# A nanobody against a biotin-requiring enzyme from Necator americanus

The surface covered by this nanobody was an exposed β-strand and its neighbouring loops on a biotin-requiring enzyme from Necator americanus, possibly a single domain of the protein. The binder's CDR2 lay along the strand, with CDR3 and part of the framework alongside. All structures and binding outcomes here were computed, and none was measured.

Target sequence: MEHSEDFNHHNAPMKGMLSTIKVKEGDHVTVGQPLFTVTTMKMETTIKSKMAGTVKSVKHAEGATVEKGDPVVLVDSN

Starting nanobody: QVQLVESGGGLVQAGDSLRVSCAGSGFTFGMSTLGWFRQAPGKEREFVASIDRYGSTIYADSVRGRFTISRDNAESMMYLQMNSLKPEDTAVYYCAALASSDDPLISPDQVDYWGQGTQVTVSS

Predicted structure:
């Protein structure tokens, strides 16, 4: 089994609140397209797609608390 | 040897915009997480913004909506566009690199390489 994170996975980079989800299952995305934002009291993080493809799943709802490494958006290559 | 060289600092008035740049050499620029920190007189060096190799960004709350970090891997350049500048933004701005890591860059303790800094002064 592979040990590296899949290119498909877009995980929370830190503990925080998933404040904005910018995509939904079935959306087409391009490299660099914003997917979601995680916020803390001191920082805002915007995660962008590592690849072009289709959003396979969105694992959490807006307002959810996430931990570092929690998967949020999964993108399948076309 | 590794070098990070900032440029573009200066004296501006509140409300103005300014772009600072960082030229990197001597390391794998495109595989690195890059960032900006700043230090005002009498204060600790604080996080401003960072960008990973995929373009994912982190901004300190104090600069969100006003500052934009970007990178040009082909030219080994990183930029910070600073809009709506306030006197509180007055500081020496340092570019920083976290080499060979996809970890979020948010703390000075993570930094592998620092630039020498460029002064930004915002008068009222």
């Amino acid at each position: 089994m592979e040990h590296s994170e899949d290119f498909n996975h877009h995980n929370a980079p830190m503990k925080g609140m998933l404040s904005t989800i910018k995509v939904k299952e079935g959306d087409h995305v391009t490299v660099g397209q914003p997917l979601f934002t995680v916020t803390t009291m001191k920082m805002e993080t915007t995660i962008k797609s590592k690849m072009a493809g289709t959003v396979k799943s969105v694992k959490h709802a807006e307002g959810a608390t996430v931990e570092k490494g929690d998967p949020v958006v999964l993108v399948d290559s076309n | 040897q590794v070098q990070l060289v900032e440029s573009g600092g200066g004296l501006v008035q509140a409300g103005d915009s300014l772009r600072v740049s960082c030229a990197g050499s001597g390391f794998t620029f495109g595989m690195s997480t890059l960032g900006w920190f700043r230090q005002a007189p009498g204060k600790e060096r604080e996080f401003v913004a960072s960008i990973d190799r995929y373009g994912s960004t982190i901004y300190a709350d104090s600069v969100r909506g006003r500052f934009t970090i970007s990178r040009d891997n082909a030219e080994s350049m990183m930029y910070l566009q600073m809009n709506s500048l306030k006197p509180e933004d007055t500081a020496v701005y340092y570019c920083a690199a976290l080499a060979s890591s996809d970890d979020p860059l948010i703390s000075p303790d993570q930094v592998d390489y620092w630039g020498q800094g460029t002064q930004v002064t915002v008068s009222s």

Numbering runs sequentially along each chain and follows no antibody scheme. Each mutant was made from the running best and compared with it.

## CDR2 near the target's Phe7 and Lys48

I'd call the first mutant, p.Tyr54Ile, a heavy loser for predicted binding. The binder's Tyr54 had rested against the target's Phe7 and Lys50, whereas the mutant could not be placed reliably. A short, branched side chain probably could not replace a flat ring that suits both an aromatic neighbour and a lysine's aliphatic stem.

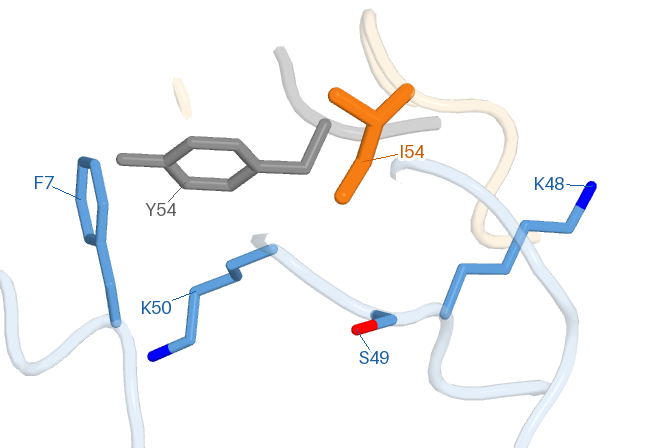
The p.Tyr54Ile edit near the target's Phe7 and Lys50, with the old side chain gray, the new one orange and target residues blue. In every panel, a dashed line is a polar contact in that particular model; the text counts only contacts that most of the models share.

With p.Tyr54Ser, p.Ser56Arg and p.Ile106Asn, the modelled binder held the target far less firmly. Besides Tyr54, this replaced Ser56, which had touched the target's Ile47 and hydrogen-bonded to its Lys48 backbone, and CDR3's Ile106, which had met the target's Met43. No dependable pose emerged, and the blame could not be divided.

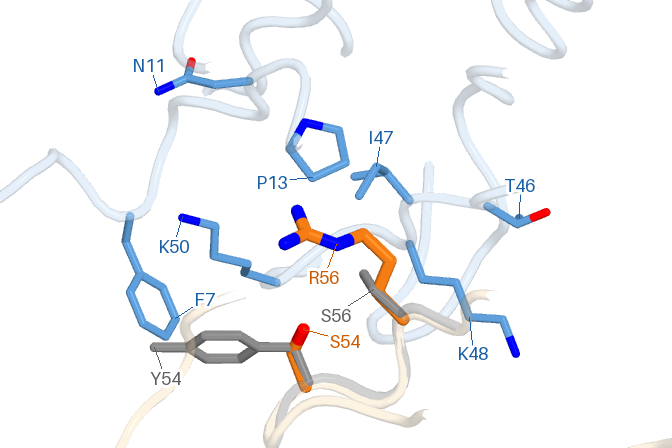
The p.Tyr54Ser and p.Ser56Arg edits, laid onto the earlier pose, near the target's Phe7, Ile47 and Lys48.

With p.Tyr54Ile, p.Ser56His and p.Tyr59Gly, predicted binding came out much weaker than for the running best. The binder's Tyr59 had paired its backbone with the target's Glu44, and glycine may have loosened that stretch. The docking was uncertain, though, as it had been with p.Tyr54Ile alone.

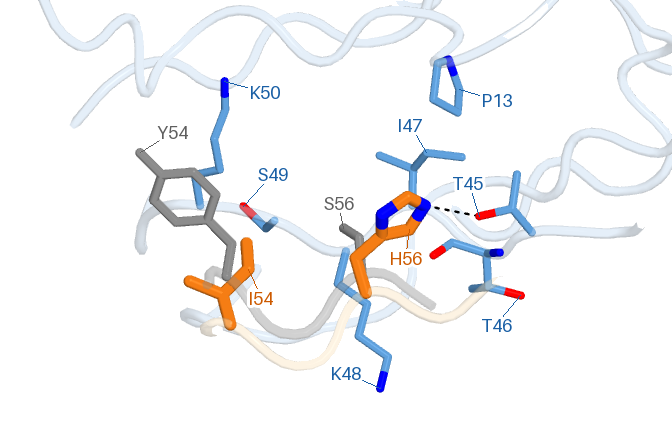
The p.Ser56His and p.Tyr54Ile edits near the target's Ile47, Lys48 and Lys50.

The computed verdict on p.Ser56Glu was sharply reduced binding, with no settled pose. Serine's short hydroxyl had been well placed to reach the target's Lys48 backbone. A longer, charged side chain presumably fitted poorly so close to the strand and the hydrophobic Ile47.

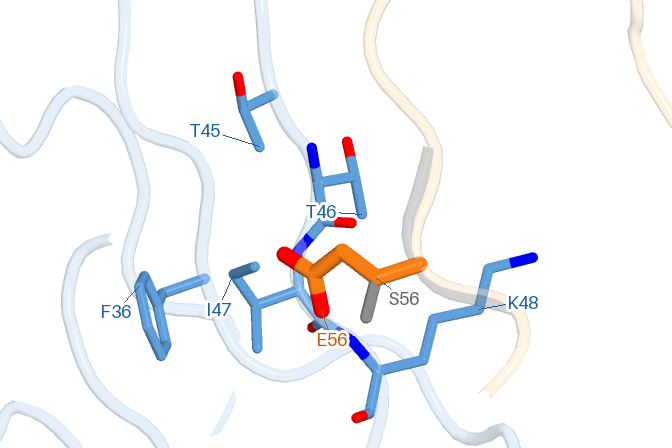
The p.Ser56Glu edit, laid onto the earlier pose, near the target's Ile47 and Lys48.

According to the structural model, p.Ser56Gly greatly decreased binding and also left the pose in doubt. Glycine cannot crowd anything, so smallness alone was not enough. I inferred that the site needed serine's hydrogen bond and close fit against the target. The starting design remained the running best.

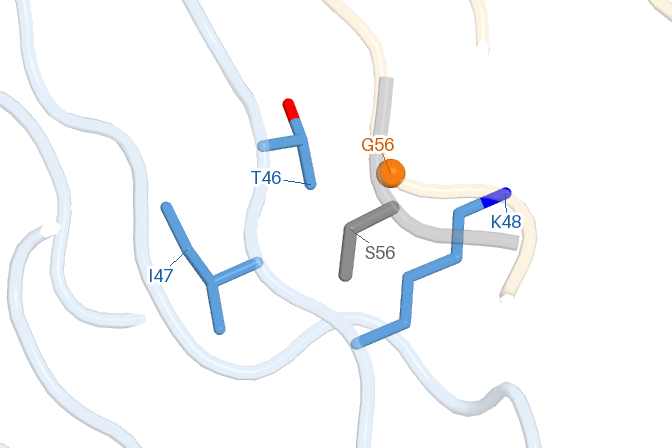
The p.Ser56Gly edit beside the target's Thr46, Ile47 and Lys48.

## CDR3 at the rim

I'd call p.Asp103Asn neutral for predicted binding. Neither the binder's aspartate nor its uncharged replacement made a lasting target contact, consistent with the charge mattering little here. The edit was not kept.

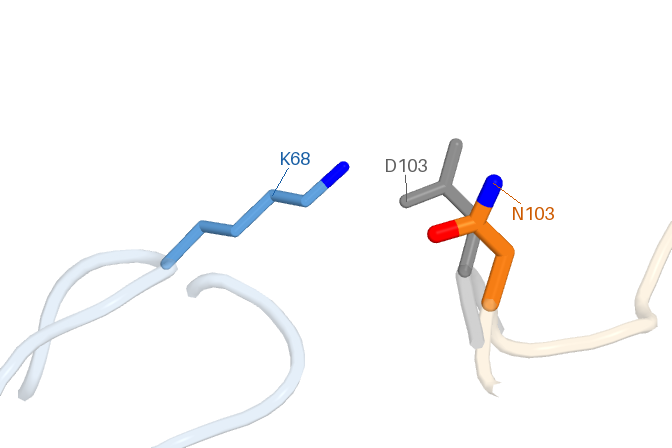
The p.Asp103Asn edit with the target's Lys68.

## CDR2 along the target's strand

With p.Tyr59Leu, the modelled binder held the target far more firmly, and this mutant became the running best. The backbone hydrogen bond to the target's Glu44 was present before and after, so the contacts did not explain the gain. Perhaps a smaller aliphatic side chain let the paired strands settle more comfortably.

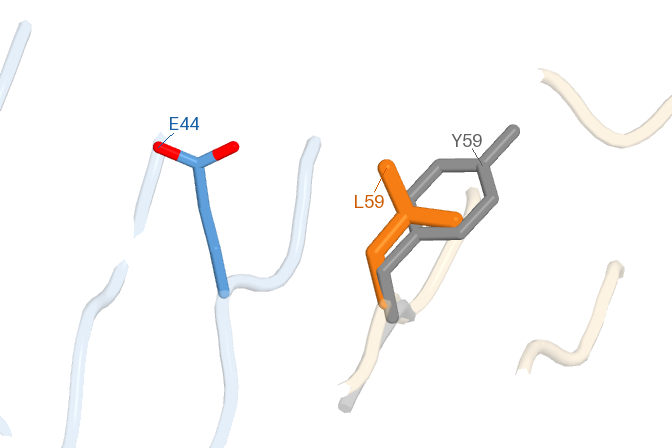
The p.Tyr59Leu edit opposite the target's Glu44.

With p.Leu59Phe, predicted binding came out weaker than for the running best, so leucine stayed. The backbone bond to the target's Glu44 again survived. Since both tyrosine and phenylalanine trailed leucine, I suspected that the ring, rather than just tyrosine's hydroxyl, was unwelcome.

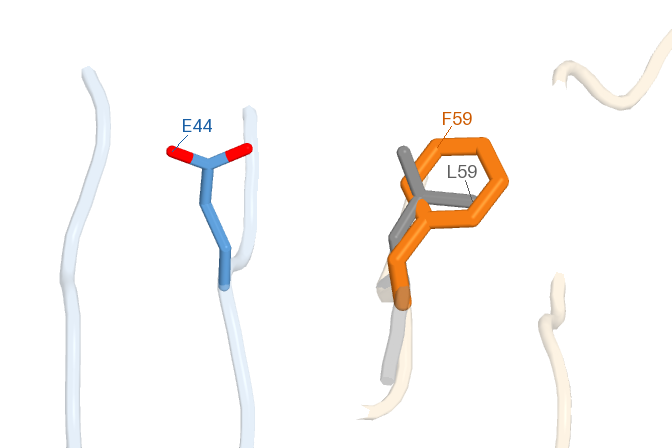
The p.Leu59Phe edit opposite the target's Glu44.

The computed verdict on p.Ser56Arg, p.Ile58Val and p.Leu59Arg was greatly reduced binding. The binder's Ile58 had lain against the target's Met43 and Thr45, between the contacts made by Ser56 and Leu59. No trustworthy complex remained. Losing Ser56 might have sufficed, so this said little about valine at 58 or arginine at 59.

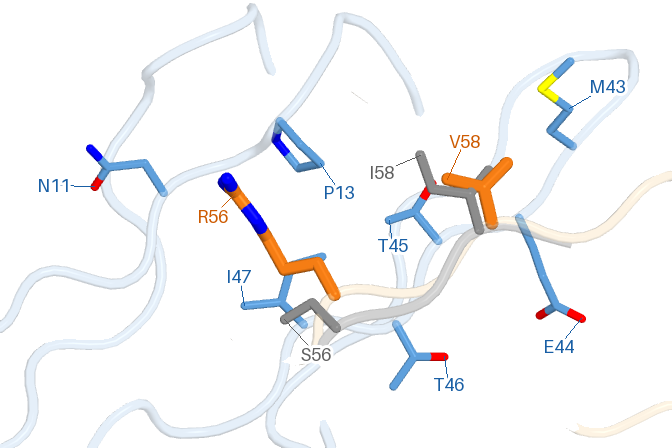
The p.Ser56Arg and p.Ile58Val edits near the target's Met43, Thr45 and Ile47.

According to the structural model, p.Tyr54Pro, p.Thr57Ser and p.Pro104Arg together decreased binding severely. In the running best, Tyr54 had hydrogen-bonded to the target's Glu5 as well as touching Phe7 and Lys50. The binder's Thr57 had paired with the target's Thr46 backbone, and Pro104 had only grazed the target's Pro13 and Met14. The mutant's placement was unreliable. Trading the ring for a backbone-restricting proline was a plausible cause, but was not isolated.

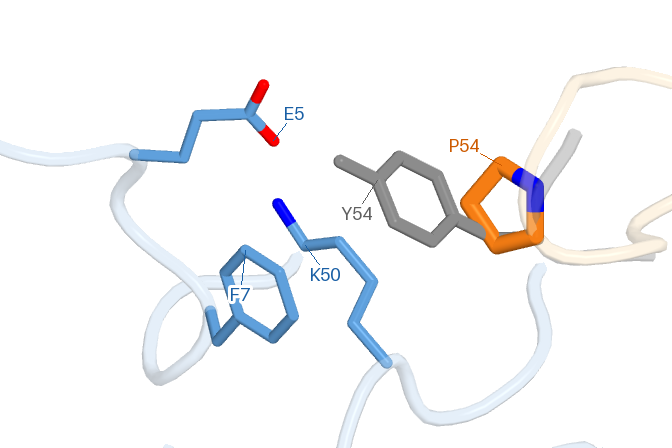
The p.Tyr54Pro edit, laid onto the earlier pose, near the target's Glu5, Phe7 and Lys50.

I'd call the combination of p.Arg53Thr, p.Ser56Arg and p.Thr57Tyr a heavy loser for predicted binding. It removed the arginine that had formed a salt bridge with the target's Glu5 and put bulky residues at positions facing the target's Thr46 to Lys48. Crowding seemed possible, but without a credible pose I could not single out an edit.

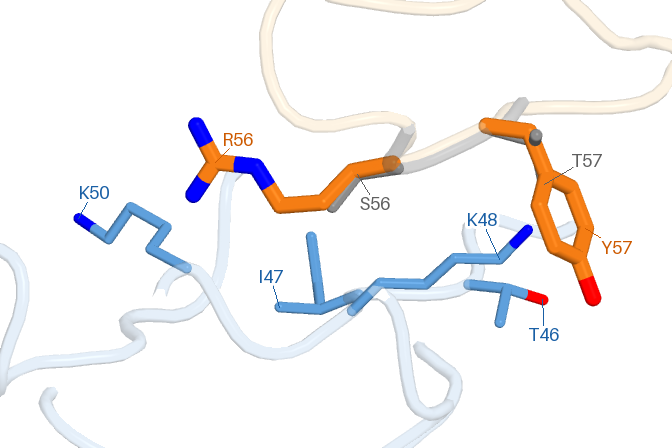
The p.Ser56Arg and p.Thr57Tyr edits, laid onto the earlier pose, near the target's Thr46, Ile47 and Lys48.

## Within the CDR3 loop

With p.Ser100Pro, the modelled binder held the target much less firmly. Neither residue touched the target steadily, yet the binder's Ile106 lost its contact with the target's Met43. New contacts did not compensate: the binder's Phe47 reached Met43, Ile58 reached Met14, and Asp103 formed a salt bridge with the target's Lys68. Proline probably reshaped the loop.

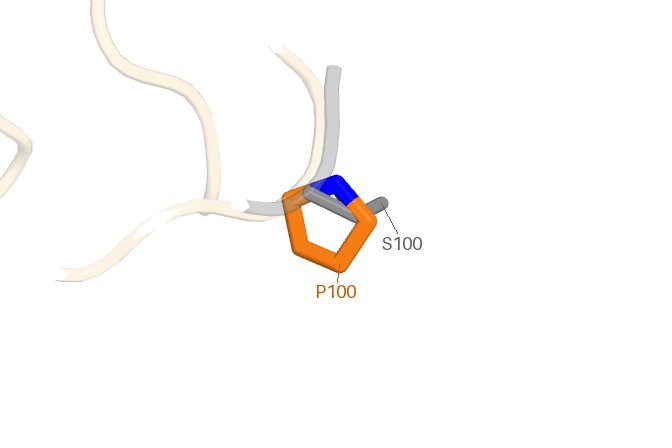
The p.Ser100Pro edit, with no target residue close enough to draw.

With p.Ser100Phe, predicted binding also came out far weaker than for the running best. Phenylalanine made no steady target contact either. The binder's Ile106 again left the target's Met43, this time replaced by Leu105, and the Arg53 bridge to the target's Glu5 disappeared. The same new Ile58 and Asp103 contacts appeared. Both results suggested that a small, polar serine supported a favorable loop shape.

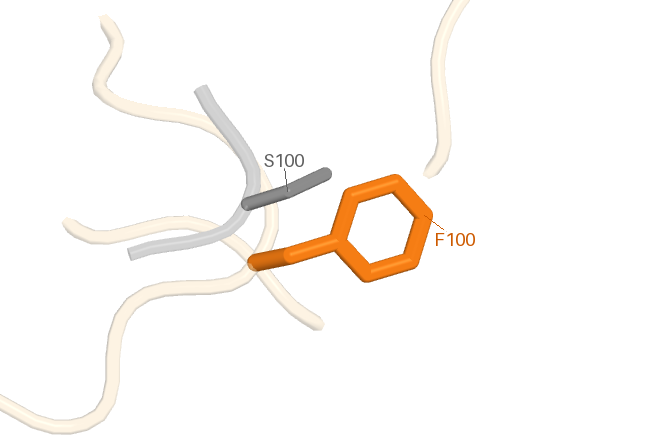
The p.Ser100Phe edit, with no target residue near enough to show.

## Opposite the target's Thr45 and Thr46

The computed verdict on p.Thr57Lys was sharply reduced binding, with no convincing pose. The binder's Thr57 had bonded to the target's Thr46 through the backbone, which lysine could in principle also do. Threonine's β-branching favors an extended strand, however, and a long, charged replacement may have destabilized the pairing.

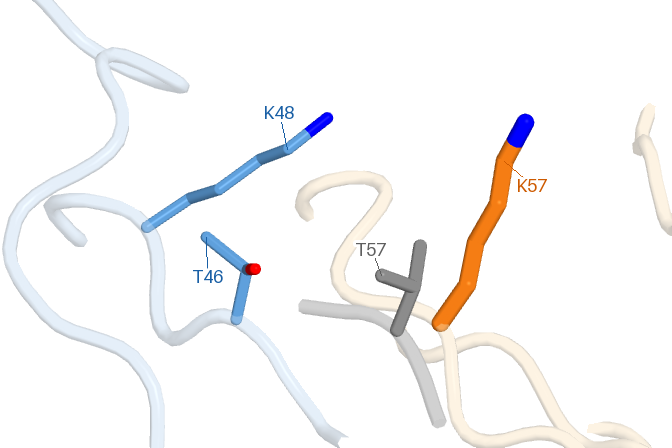
The p.Thr57Lys edit near the target's Thr46 and Lys48.

According to the structural model, p.Ile58Thr increased binding, and it joined Leu59 in the new running best. Threonine kept isoleucine's contacts with the target's Met43 and Thr45 and added a hydrogen bond to Thr45. Offering a hydroxyl while retaining β-branching probably suited this partly polar patch. Elsewhere, the binder's Asp103 bridged to the target's Lys68 and Pro104 settled against its Pro13, while the Arg53 bridge to Glu5 was lost.

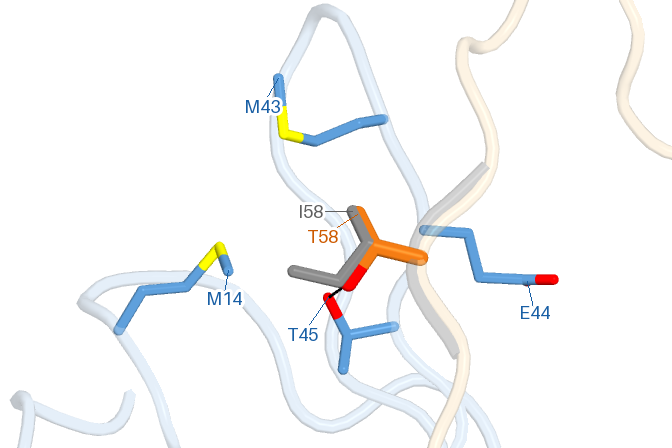
The p.Ile58Thr edit near the target's Met43 and Thr45.

I'd call p.Tyr54Lys, p.Thr58Lys and p.Leu59Phe together a heavy loser for predicted binding. The mutant gave up the ring against the target's Phe7 and Lys50, the hydroxyl bonded to its Thr45 and the leucine opposite its Glu44, and it could not be docked with any certainty. Phenylalanine alone had cost less in an earlier background, so the lysines probably contributed.

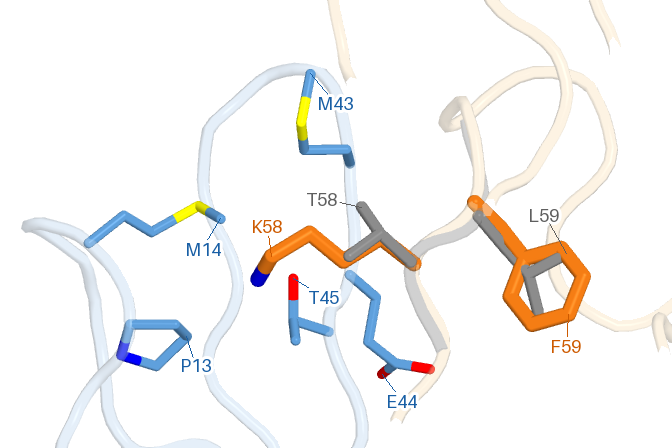
The p.Thr58Lys and p.Leu59Phe edits, laid onto the earlier pose, near the target's Met43, Glu44 and Thr45.

## Behind the contact surface

With p.Asp52Asn, p.Leu98Val and p.Pro108Glu, the modelled binder held the target more firmly, and all were carried forward. None of these positions contacted the target steadily before or after. Instead, CDR3 shifted: Pro104 moved from the target's Met14 to Thr45, Leu105 reached Met14, and Asp103 lost its bridge to the target's Lys68. The binder's Thr58 kept its hydrogen bond to Thr45 but no longer nestled against it. The benefit was presumably indirect, and no single edit could be credited.

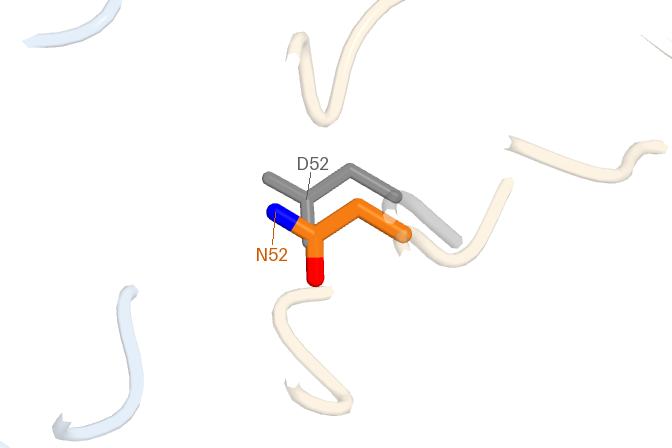
The p.Asp52Asn edit, with no target residue close enough to draw.

## What the target wants from a binder

The overall best design carried p.Asp52Asn, p.Ile58Thr, p.Tyr59Leu, p.Leu98Val and p.Pro108Glu. Its predicted binding was far better than the starting design's, and its interface was modelled with confidence.

Final nanobody: QVQLVESGGGLVQAGDSLRVSCAGSGFTFGMSTLGWFRQAPGKEREFVASINRYGSTTLADSVRGRFTISRDNAESMMYLQMNSLKPEDTAVYYCAAVASSDDPLISEDQVDYWGQGTQVTVSS

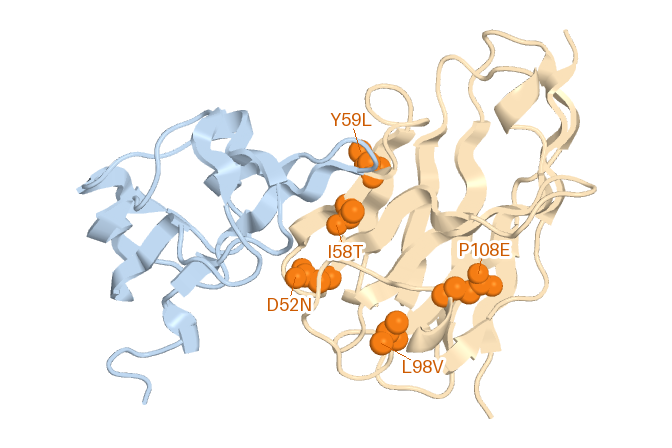
The final complex, with the target pale blue, the binder pale orange and side chains that differ from the start as orange spheres.

The predictions favored a binder that paired with the target's exposed strand. Backbone hydrogen bonds joined the binder's Gly55, Thr57, Leu59 and Asp61 to the target's Lys48, Thr46, Glu44 and Lys42, respectively. The framework's Arg64 added a salt bridge to Glu44, although Gly55, Asp61 and Arg64 were never varied.

Along CDR2, the preferred side chains were tyrosine at 54 for the target's Phe7 and Lys50, serine at 56 for its Lys48 backbone, a β-branched threonine at 57, a threonine at 58 able to bond with its Thr45, and leucine rather than an aromatic at 59. In CDR3, Pro104 met the target's Thr45, and the nonpolar Leu105 covered its Pro13, Met14 and Met43.

The predictions argued against losing the binder's Tyr54 or Ser56, placing long, charged residues at 56 or 57, and putting proline or a bulky ring at 100. Salt bridges to the target's Glu5 and Lys68 came and went without tracking the outcome. What the predictions favored was an intact strand pairing, supported by compact, well-matched side chains.